The target is an FHA domain protein (annotated FOG) from Gammaproteobacteria: MPMLAQLIDDVVANKFLLEKREIVIGRHPNCDIQINDIAVSGKHALIEVEQNQYMEGVLDVFISDNGSTNGTFVNDEKVSGRRRLNNNDVVRVAWNAFTFIDGAESTLEKTAYTLDE

The starting design is a 93-residue minibinder: GVEEGKALFRRIIKEVFAVAESDPARALGLIEEFLREVAKLPLREFLRISGPYGNALYLALENNVPPEFREKARRLRIEGWERFERLYEEAKQ

Folding the sequences together gives this model.
């Protein structure tokens, strides 16, 4: 199950399971991930969860900025359009950081290192 | 200062996780203790801590208390947000 882990000073303060096709991040109390920070727009960013077309049982997670005042960032890069999230990506909304955990390990990661180098 | 506020947060959130289900009133009291202590900071530093850290504490409360306490916890989080926004607007001027 993909999730966002909210990190505050190296403490995992909250975990948000991405159980819906669409998850709204924002300051508005009705957002799925609500952030009590005035620098966060009311409906700041949108997360979309889709079935991976190549790997059965794997979900792709995308993030887009919903016209926010201060922007949405992934690994310190401002999101423009629709950006795919990879495991351990850091999503930032104003002063709020979340680590994306995709909940699945790629078999390519197991072959990505040469043994004994 | 700000570092003392962060250290206090780390202690308080662990205690909230430990008692929110069994003793919601005590968990709330811990959050109020955190907010009272950081309110001693200069306004800018207070806002830097009380917004994100306070929000995280109220979310931890809301997500871990028994169902009958959740609406109250949610309402307290929203009230905290309202106070934060008011103070933040004042600080900008």
């Amino acid at each position: 199950m993909p999730m966002l882990a909210q990190l505050i000073d190296d403490v995992v303060a909250n975990k948000f399971l991405l159980e819906k096709r669409e998850i709204v991040i924002g300051r508005h109390p009705n957002c799925d991930i609500q952030i009590n920070d005035i620098a966060v727009s009311g409906k700041h960013a949108l997360i979309e969860v889709e079935q991976n077309q190549y790997m059965e049982g794997v979900l792709d997670v995308f993030i887009s900025d919903n016209g926010s005042t201060n922007g949405t960032f992934v690994n310190d890069e401002k999101v423009s359009g629709r950006r795919r999230l990879n495991n351990n990506d850091v999503v930032r909304v104003a002063w709020n950081a979340f680590t994306f955990i995709d909940g699945a390990e790629s078999t390519l990661e197991k072959t990505a290192y040469t043994l004994d180098e | 200062g700000v570092e003392e506020g962060k250290a206090l947060f780390r202690r308080i959130i662990k205690e909230v996780f430990a008692v929110a289900e069994s003793d919601p009133a005590r968990a709330l009291g811990l959050i109020e203790e955190f907010l009272r202590e950081v309110a001693k900071l200069p306004l800018r530093e207070f806002l830097r801590i009380s917004g994100p850290y306070g929000n995280a504490l109220y979310l931890a409360l809301e997500n871990n208390v028994p169902p009958e306490f959740r609406e109250k916890a949610r309402r307290l989080r929203i009230e905290g947000w309202e106070r934060f926004e008011r103070l933040y607007e004042e600080a900008k001027q």

The site spans target strands and their adjoining loops. Binder helix 1 lies against target I8, D9, V11 and A13, helix 3 meets target I8, D9, F16 and N36, and helix 4 reaches target R27, P29, N30, Q34, N36 and I38. All structures and binding effects here are computed, not measured. Each mutant is compared with the working design, the best binder up to that point.

## Mutant 1: Y53R

Binder Y53, on helix 3, rests against target I8 and hydrogen-bonds to D9. When introduced into this binder, Y53R greatly improves predicted binding. Arginine keeps the I8 contact and forms a salt bridge with D9, so its long, positively charged side chain probably suits both neighbours. The substitution is carried forward.

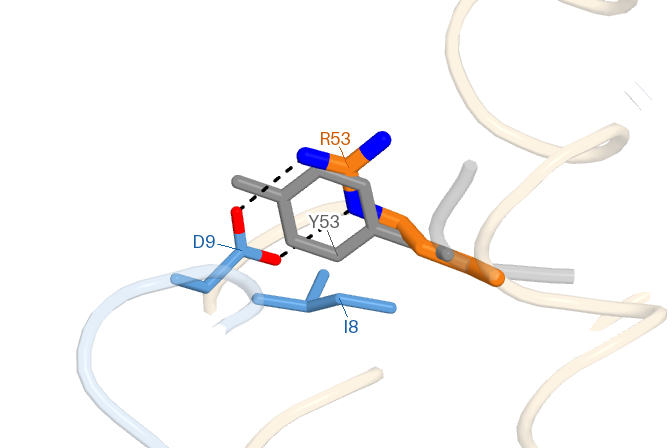
Y53R beside target I8 and D9, with the old side chain gray, the new one orange and target residues blue. In every panel, a dashed line is a polar contact in that particular model; the description keeps to bonds found in a majority of the models.

## Mutant 2: R10D

Binder R10, on helix 1, contacts target D9 and V11. Owing to R10D, the complex is predicted to weaken sharply. No reliable bound structure emerges, but repulsion between the new aspartate and D9 is a plausible cause.

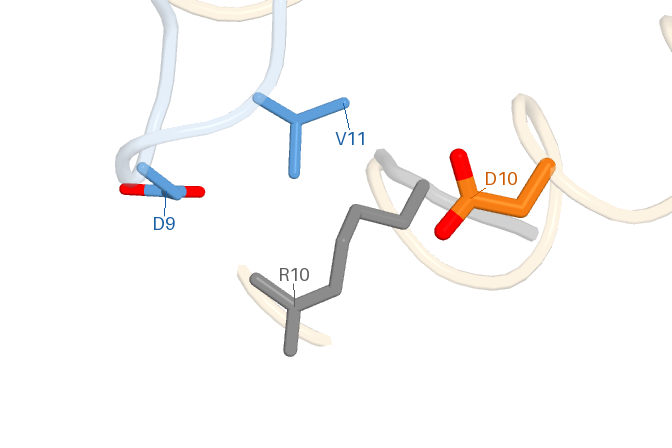
R10D with target D9 and V11.

## Mutant 3: R77M

Binder R77, on helix 4, only grazes target P29 and Q34 in the working design. Predicted binding strength for the R77M variant is far lower. Methionine makes no consistent target contact, and binder N55 loses a hydrogen bond to the Q34 backbone. Arginine's polar tip may matter more than its light contact suggests.

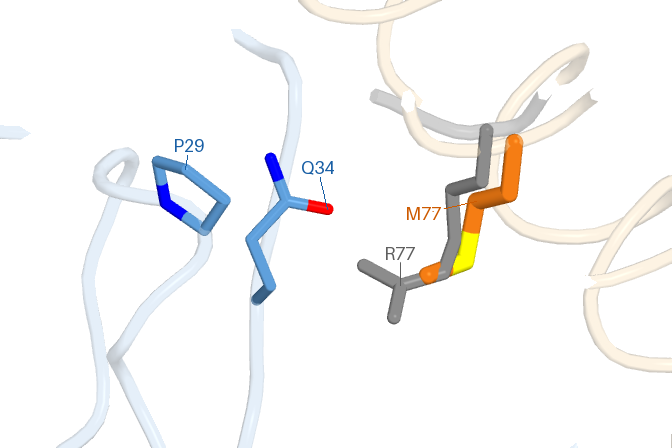
R77M with target P29 and Q34.

## Mutant 4: G51H

Binder G51, on helix 3, just brushes target N36. The G51H variant loses much of its predicted affinity. Histidine reaches target W95, but binder F84 loses contact with target N36, D37 and I38, suggesting that the added bulk holds this loop away.

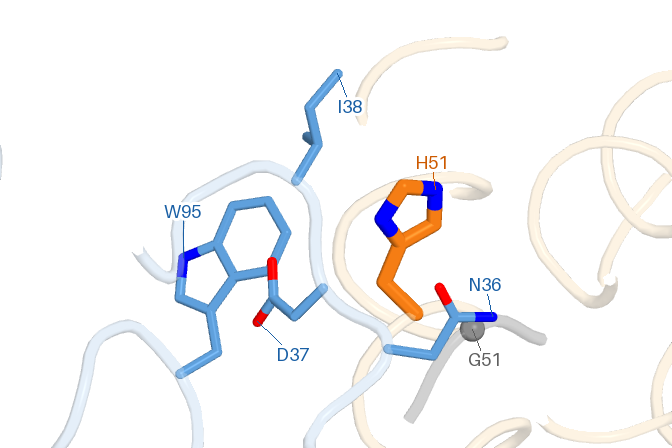
G51H with target N36, D37, I38 and W95.

## Mutant 5: E85L

Binder E85, on helix 4, forms a salt bridge with target R27. Introducing E85L impairs predicted binding. Leucine finds no lasting partner, and binder W81 loses its hydrogen bond to the R27 backbone. The missing charge pair is the likeliest cause.

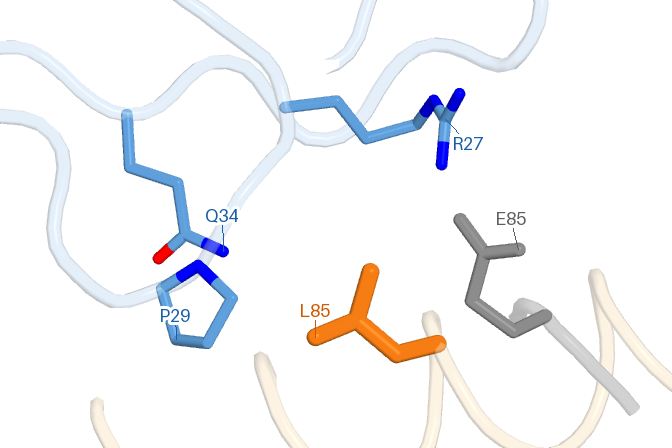
E85L with target R27, P29 and Q34.

## Mutant 6: L59I

Binder L59, on helix 3, sits against target N14 and F16. Owing to L59I, the modelled complex strengthens. Isoleucine keeps both contacts, while binder A56 gains a backbone hydrogen bond to N14 and binder N55 loses its bond to target Q34. Branching nearer the backbone may seat the helix better. The working design now carries Y53R+L59I.

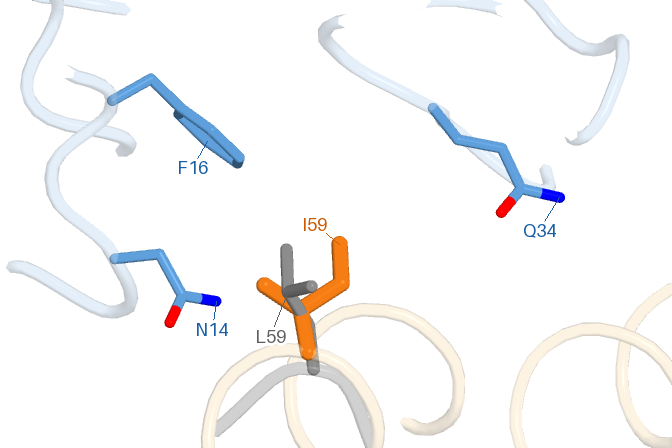
L59I with target N14, F16 and Q34.

## Mutant 7: K6N

Binder K6, on helix 1, touches target D9. Computed binding strength for the K6N variant seems about level with the working design. Asparagine keeps the contact, so lysine's charge appears dispensable here. K6 stays.

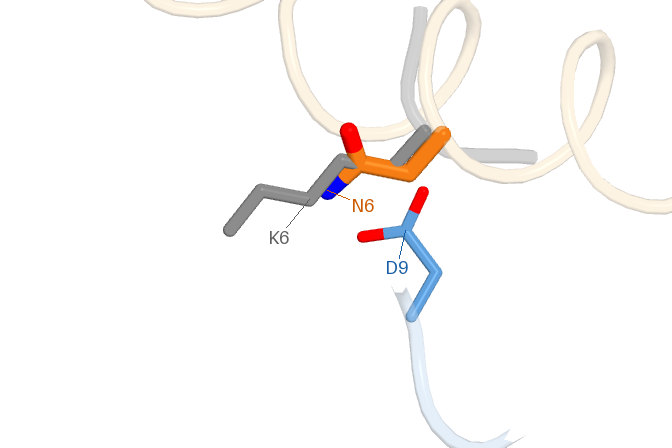
K6N with target D9.

## Mutant 8: I59A

Binder I59 lies against target N14 and F16. The I59A variant suffers a large loss of predicted affinity. Alanine scarcely reaches N14 and no longer meets F16, suggesting that this position needs enough side chain to span both.

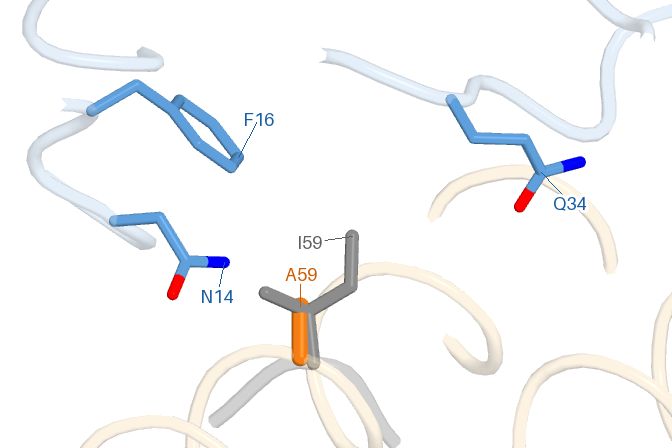
I59A with target N14, F16 and Q34.

## Mutant 9: G51D

Binder G51 makes only marginal contact with target N36. When introduced, G51D impairs modelled binding. Aspartate presses against N36, but binder P52 loses that contact and binder F84 loses target D37. As with histidine, a side chain here seems to disturb neighbouring packing.

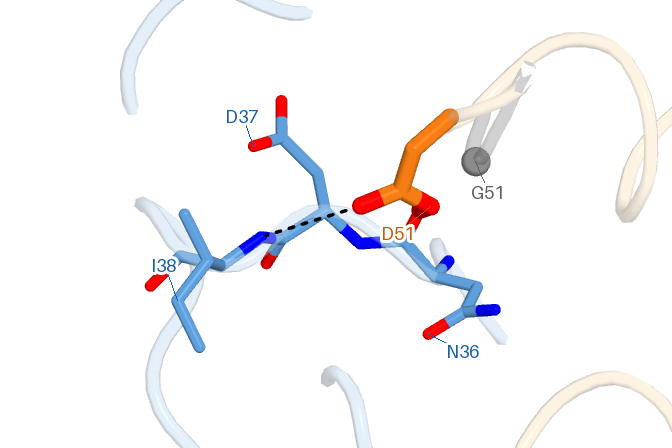
G51D with target N36, D37 and I38.

## Mutant 10: F9V

Binder F9, on helix 1, leans on target I8 and D9. Owing to F9V, the complex is expected to weaken greatly. The bound arrangement is uncertain, so no new contacts can be assigned. Valine is probably too small to replace the ring's hydrophobic packing.

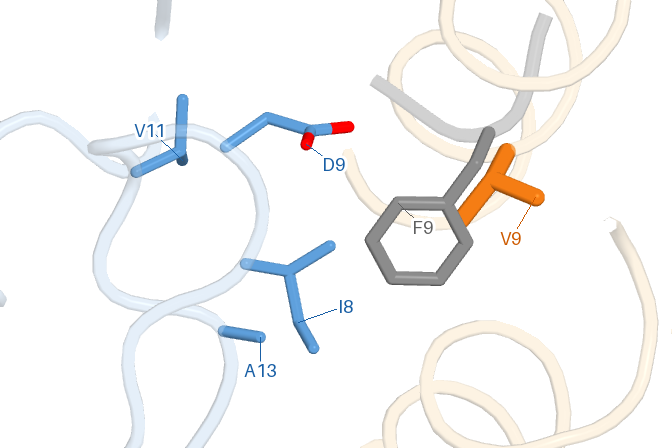
F9V with target I8, D9, V11 and A13.

## Mutant 11: R77H

Binder R77 now hydrogen-bonds to target Q34 and the backbone of P29. Predicted binding strength for the R77H variant falls far below that of the working design. Histidine keeps only the Q34 bond, and binder P52 loses contact with target N36. Taken with R77M, this suggests a need for both reach and polarity, or for positive charge.

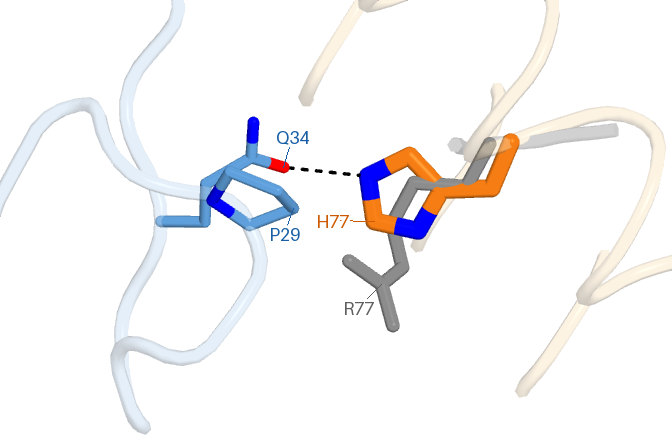
R77H with target P29 and Q34.

## Mutant 12: F17H+I59Q

Binder F17, on helix 1, rests on target A13, while binder I59 contacts target N14 and F16. The F17H+I59Q variant gains predicted affinity. Histidine hydrogen-bonds to the A13 backbone, glutamine keeps both of isoleucine's contacts, and binder A60 adds a backbone hydrogen bond to N14. Extra polar pairing along this strand may explain the gain, though neither substitution can be credited alone. Both join the working design.

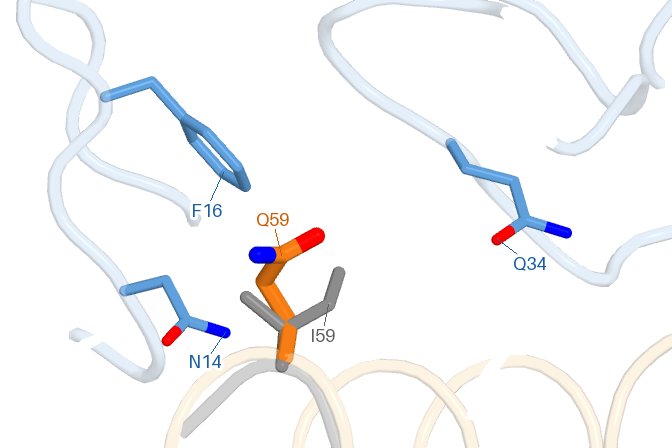
I59Q with target N14, F16 and Q34.

## Mutant 13: R53E+A56Q

Binder R53 touches target I8 and pairs with D9, while binder A56 makes a backbone hydrogen bond to target N14. Introducing R53E+A56Q severely impairs predicted binding. The binder cannot be placed with confidence. Glutamate may repel D9 and glutamine may crowd the strand, but their effects cannot be separated.

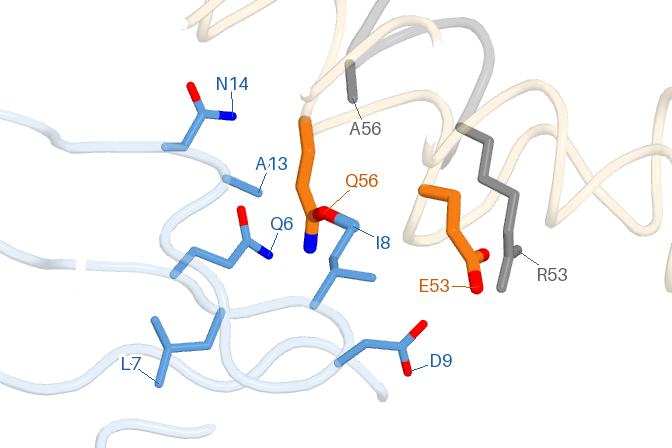
R53E+A56Q with target I8, D9, A13 and N14.

## Mutant 14: K6Y

Binder K6 still contacts target D9. With K6Y, the complex is predicted to stay about as strong as before. Tyrosine also touches D9, and binder F9 gains target A13, while binder W81 and F84 lose target N36 and D37, respectively. The position again looks tolerant, and K6 is retained.

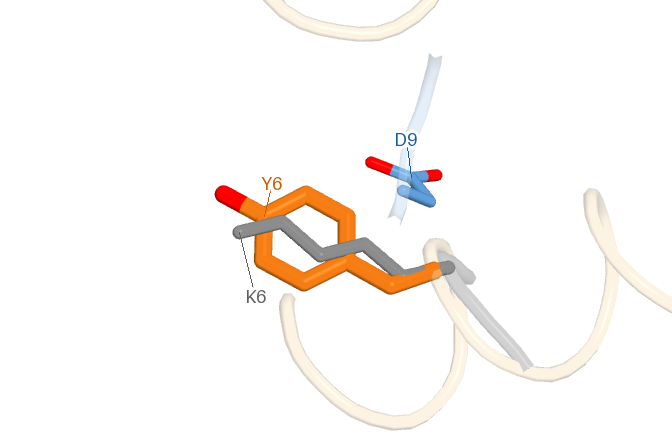
K6Y with target D9.

## Mutant 15: R53Y

Binder R53 lies along target I8 and forms a salt bridge with D9. Computed binding strength for the R53Y reversion is lower than for the working design. Tyrosine touches both and hydrogen-bonds to D9, which gains a salt bridge with binder R10 but loses contact with binder F9. The replacement bridge apparently does not compensate.

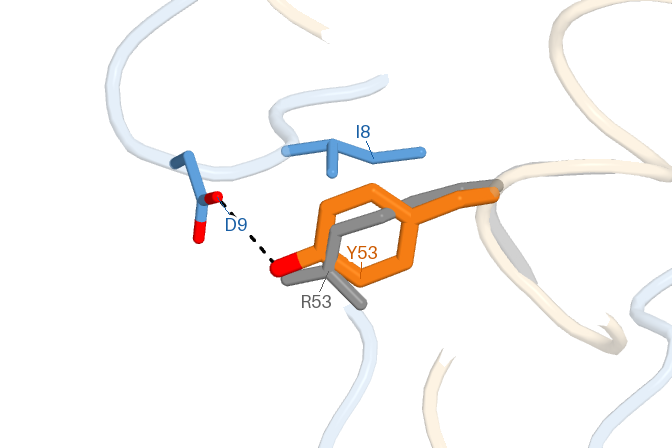
R53Y with target I8 and D9.

## Mutant 16: W81Y

Binder W81, on helix 4, hydrogen-bonds to the backbone of target R27 and rests on P29 and N36. The W81Y variant roughly keeps its predicted affinity. Tyrosine contacts all three without the hydrogen bond, which therefore seems dispensable. W81 stays.

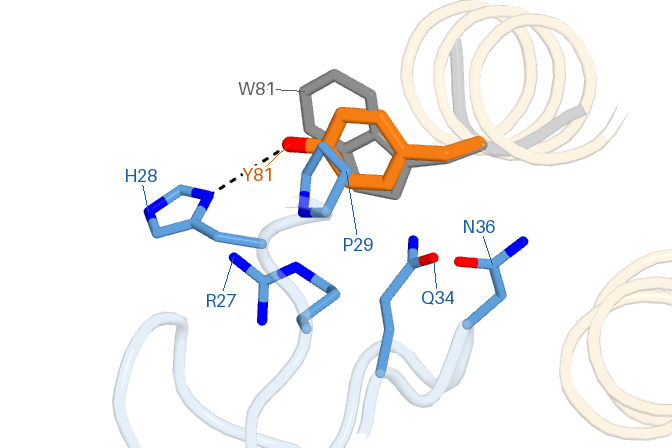
W81Y with target R27, P29 and N36.

## Mutant 17: W81S

W81S removes the binder ring that meets target R27, P29 and N36. When introduced, it has little effect on predicted binding. Serine hydrogen-bonds to target Q34 instead, and binder F84 loses target D37. Either the new bond compensates or the ring contributes little. The working design is unchanged.

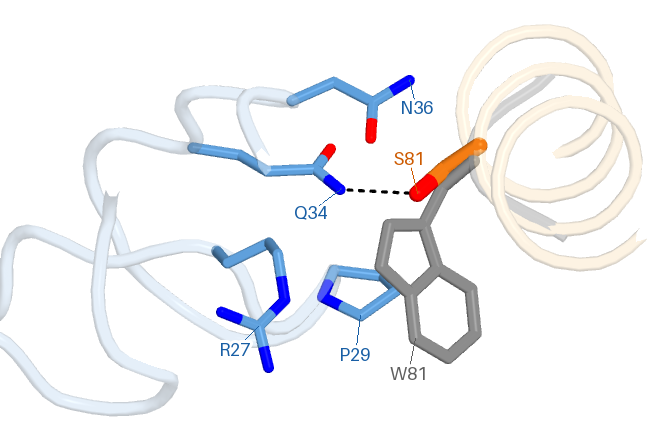
W81S with target R27, P29, Q34 and N36.

## Mutant 18: H17M

Binder H17 hydrogen-bonds to the backbone of target A13. Owing to H17M, the modelled complex weakens. Methionine only skims target V12 and A13. Losing histidine's bond probably outweighs a new one between binder N63 and target N14.

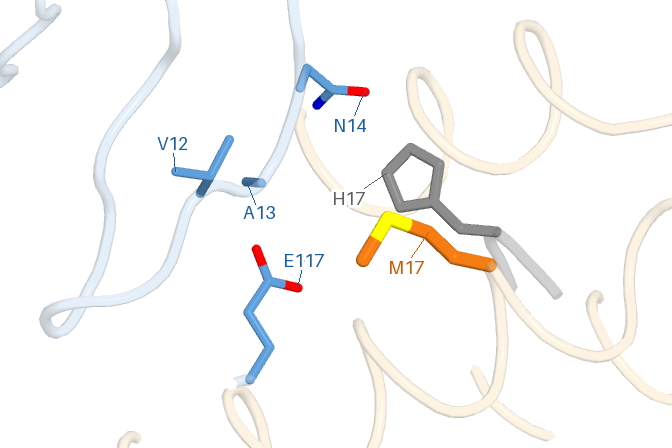
H17M with target V12, A13 and N14.

## Mutant 19: R10T

Binder R10 lies against target D9 and V11. Predicted binding strength for the R10T variant seems about level with the working design. Threonine keeps only the V11 contact, suggesting that R10D suffers from its negative charge more than from the loss of arginine. R10 is kept.

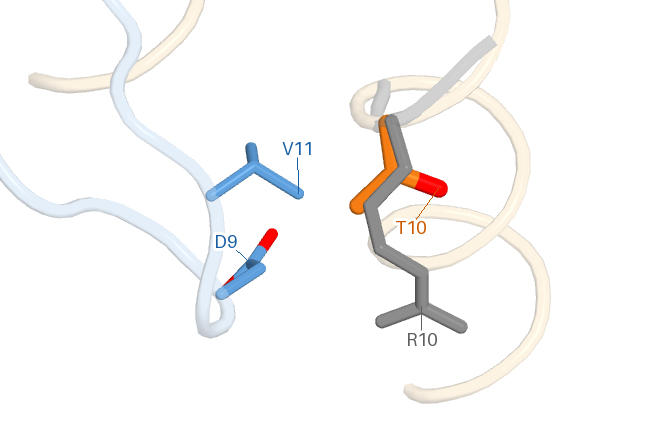
R10T with target D9 and V11.

## The final design and what the target wants

The best design is mutant 12, which carries F17H+Y53R+L59Q relative to the start and is predicted to bind far better, with a confidently modelled interface: GVEEGKALFRRIIKEVHAVAESDPARALGLIEEFLREVAKLPLREFLRISGPRGNALYQALENNVPPEFREKARRLRIEGWERFERLYEEAKQ

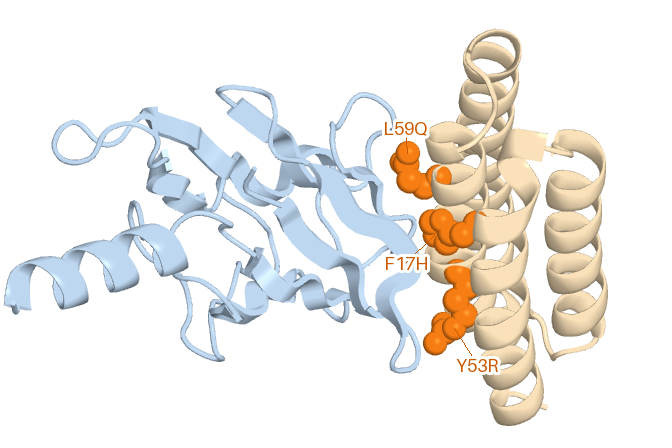
The final complex, with the target pale blue, the binder pale orange and side chains that differ from the start as orange spheres.

Around target I8 and D9, the predictions favor a large hydrophobic side chain at binder position 9 and arginine at 53. Along target A13 to F16, they favor a hydrogen-bonding residue such as histidine at binder 17 and a side chain at 59 large enough to span target N14 and F16, either isoleucine or glutamine (tested only alongside H17). On helix 4, they favor arginine at 77, facing target P29 and Q34, and glutamate at 85, opposite target R27.

Binder positions 6 and 81 appear to leave room for variation, and 10 accepts threonine. The predictions favor keeping glycine at binder 51, avoiding small side chains at 9 and 59, and keeping acidic residues away from target D9. Alanine remains the cautious choice at binder 56, where a larger residue is tested only together with R53E.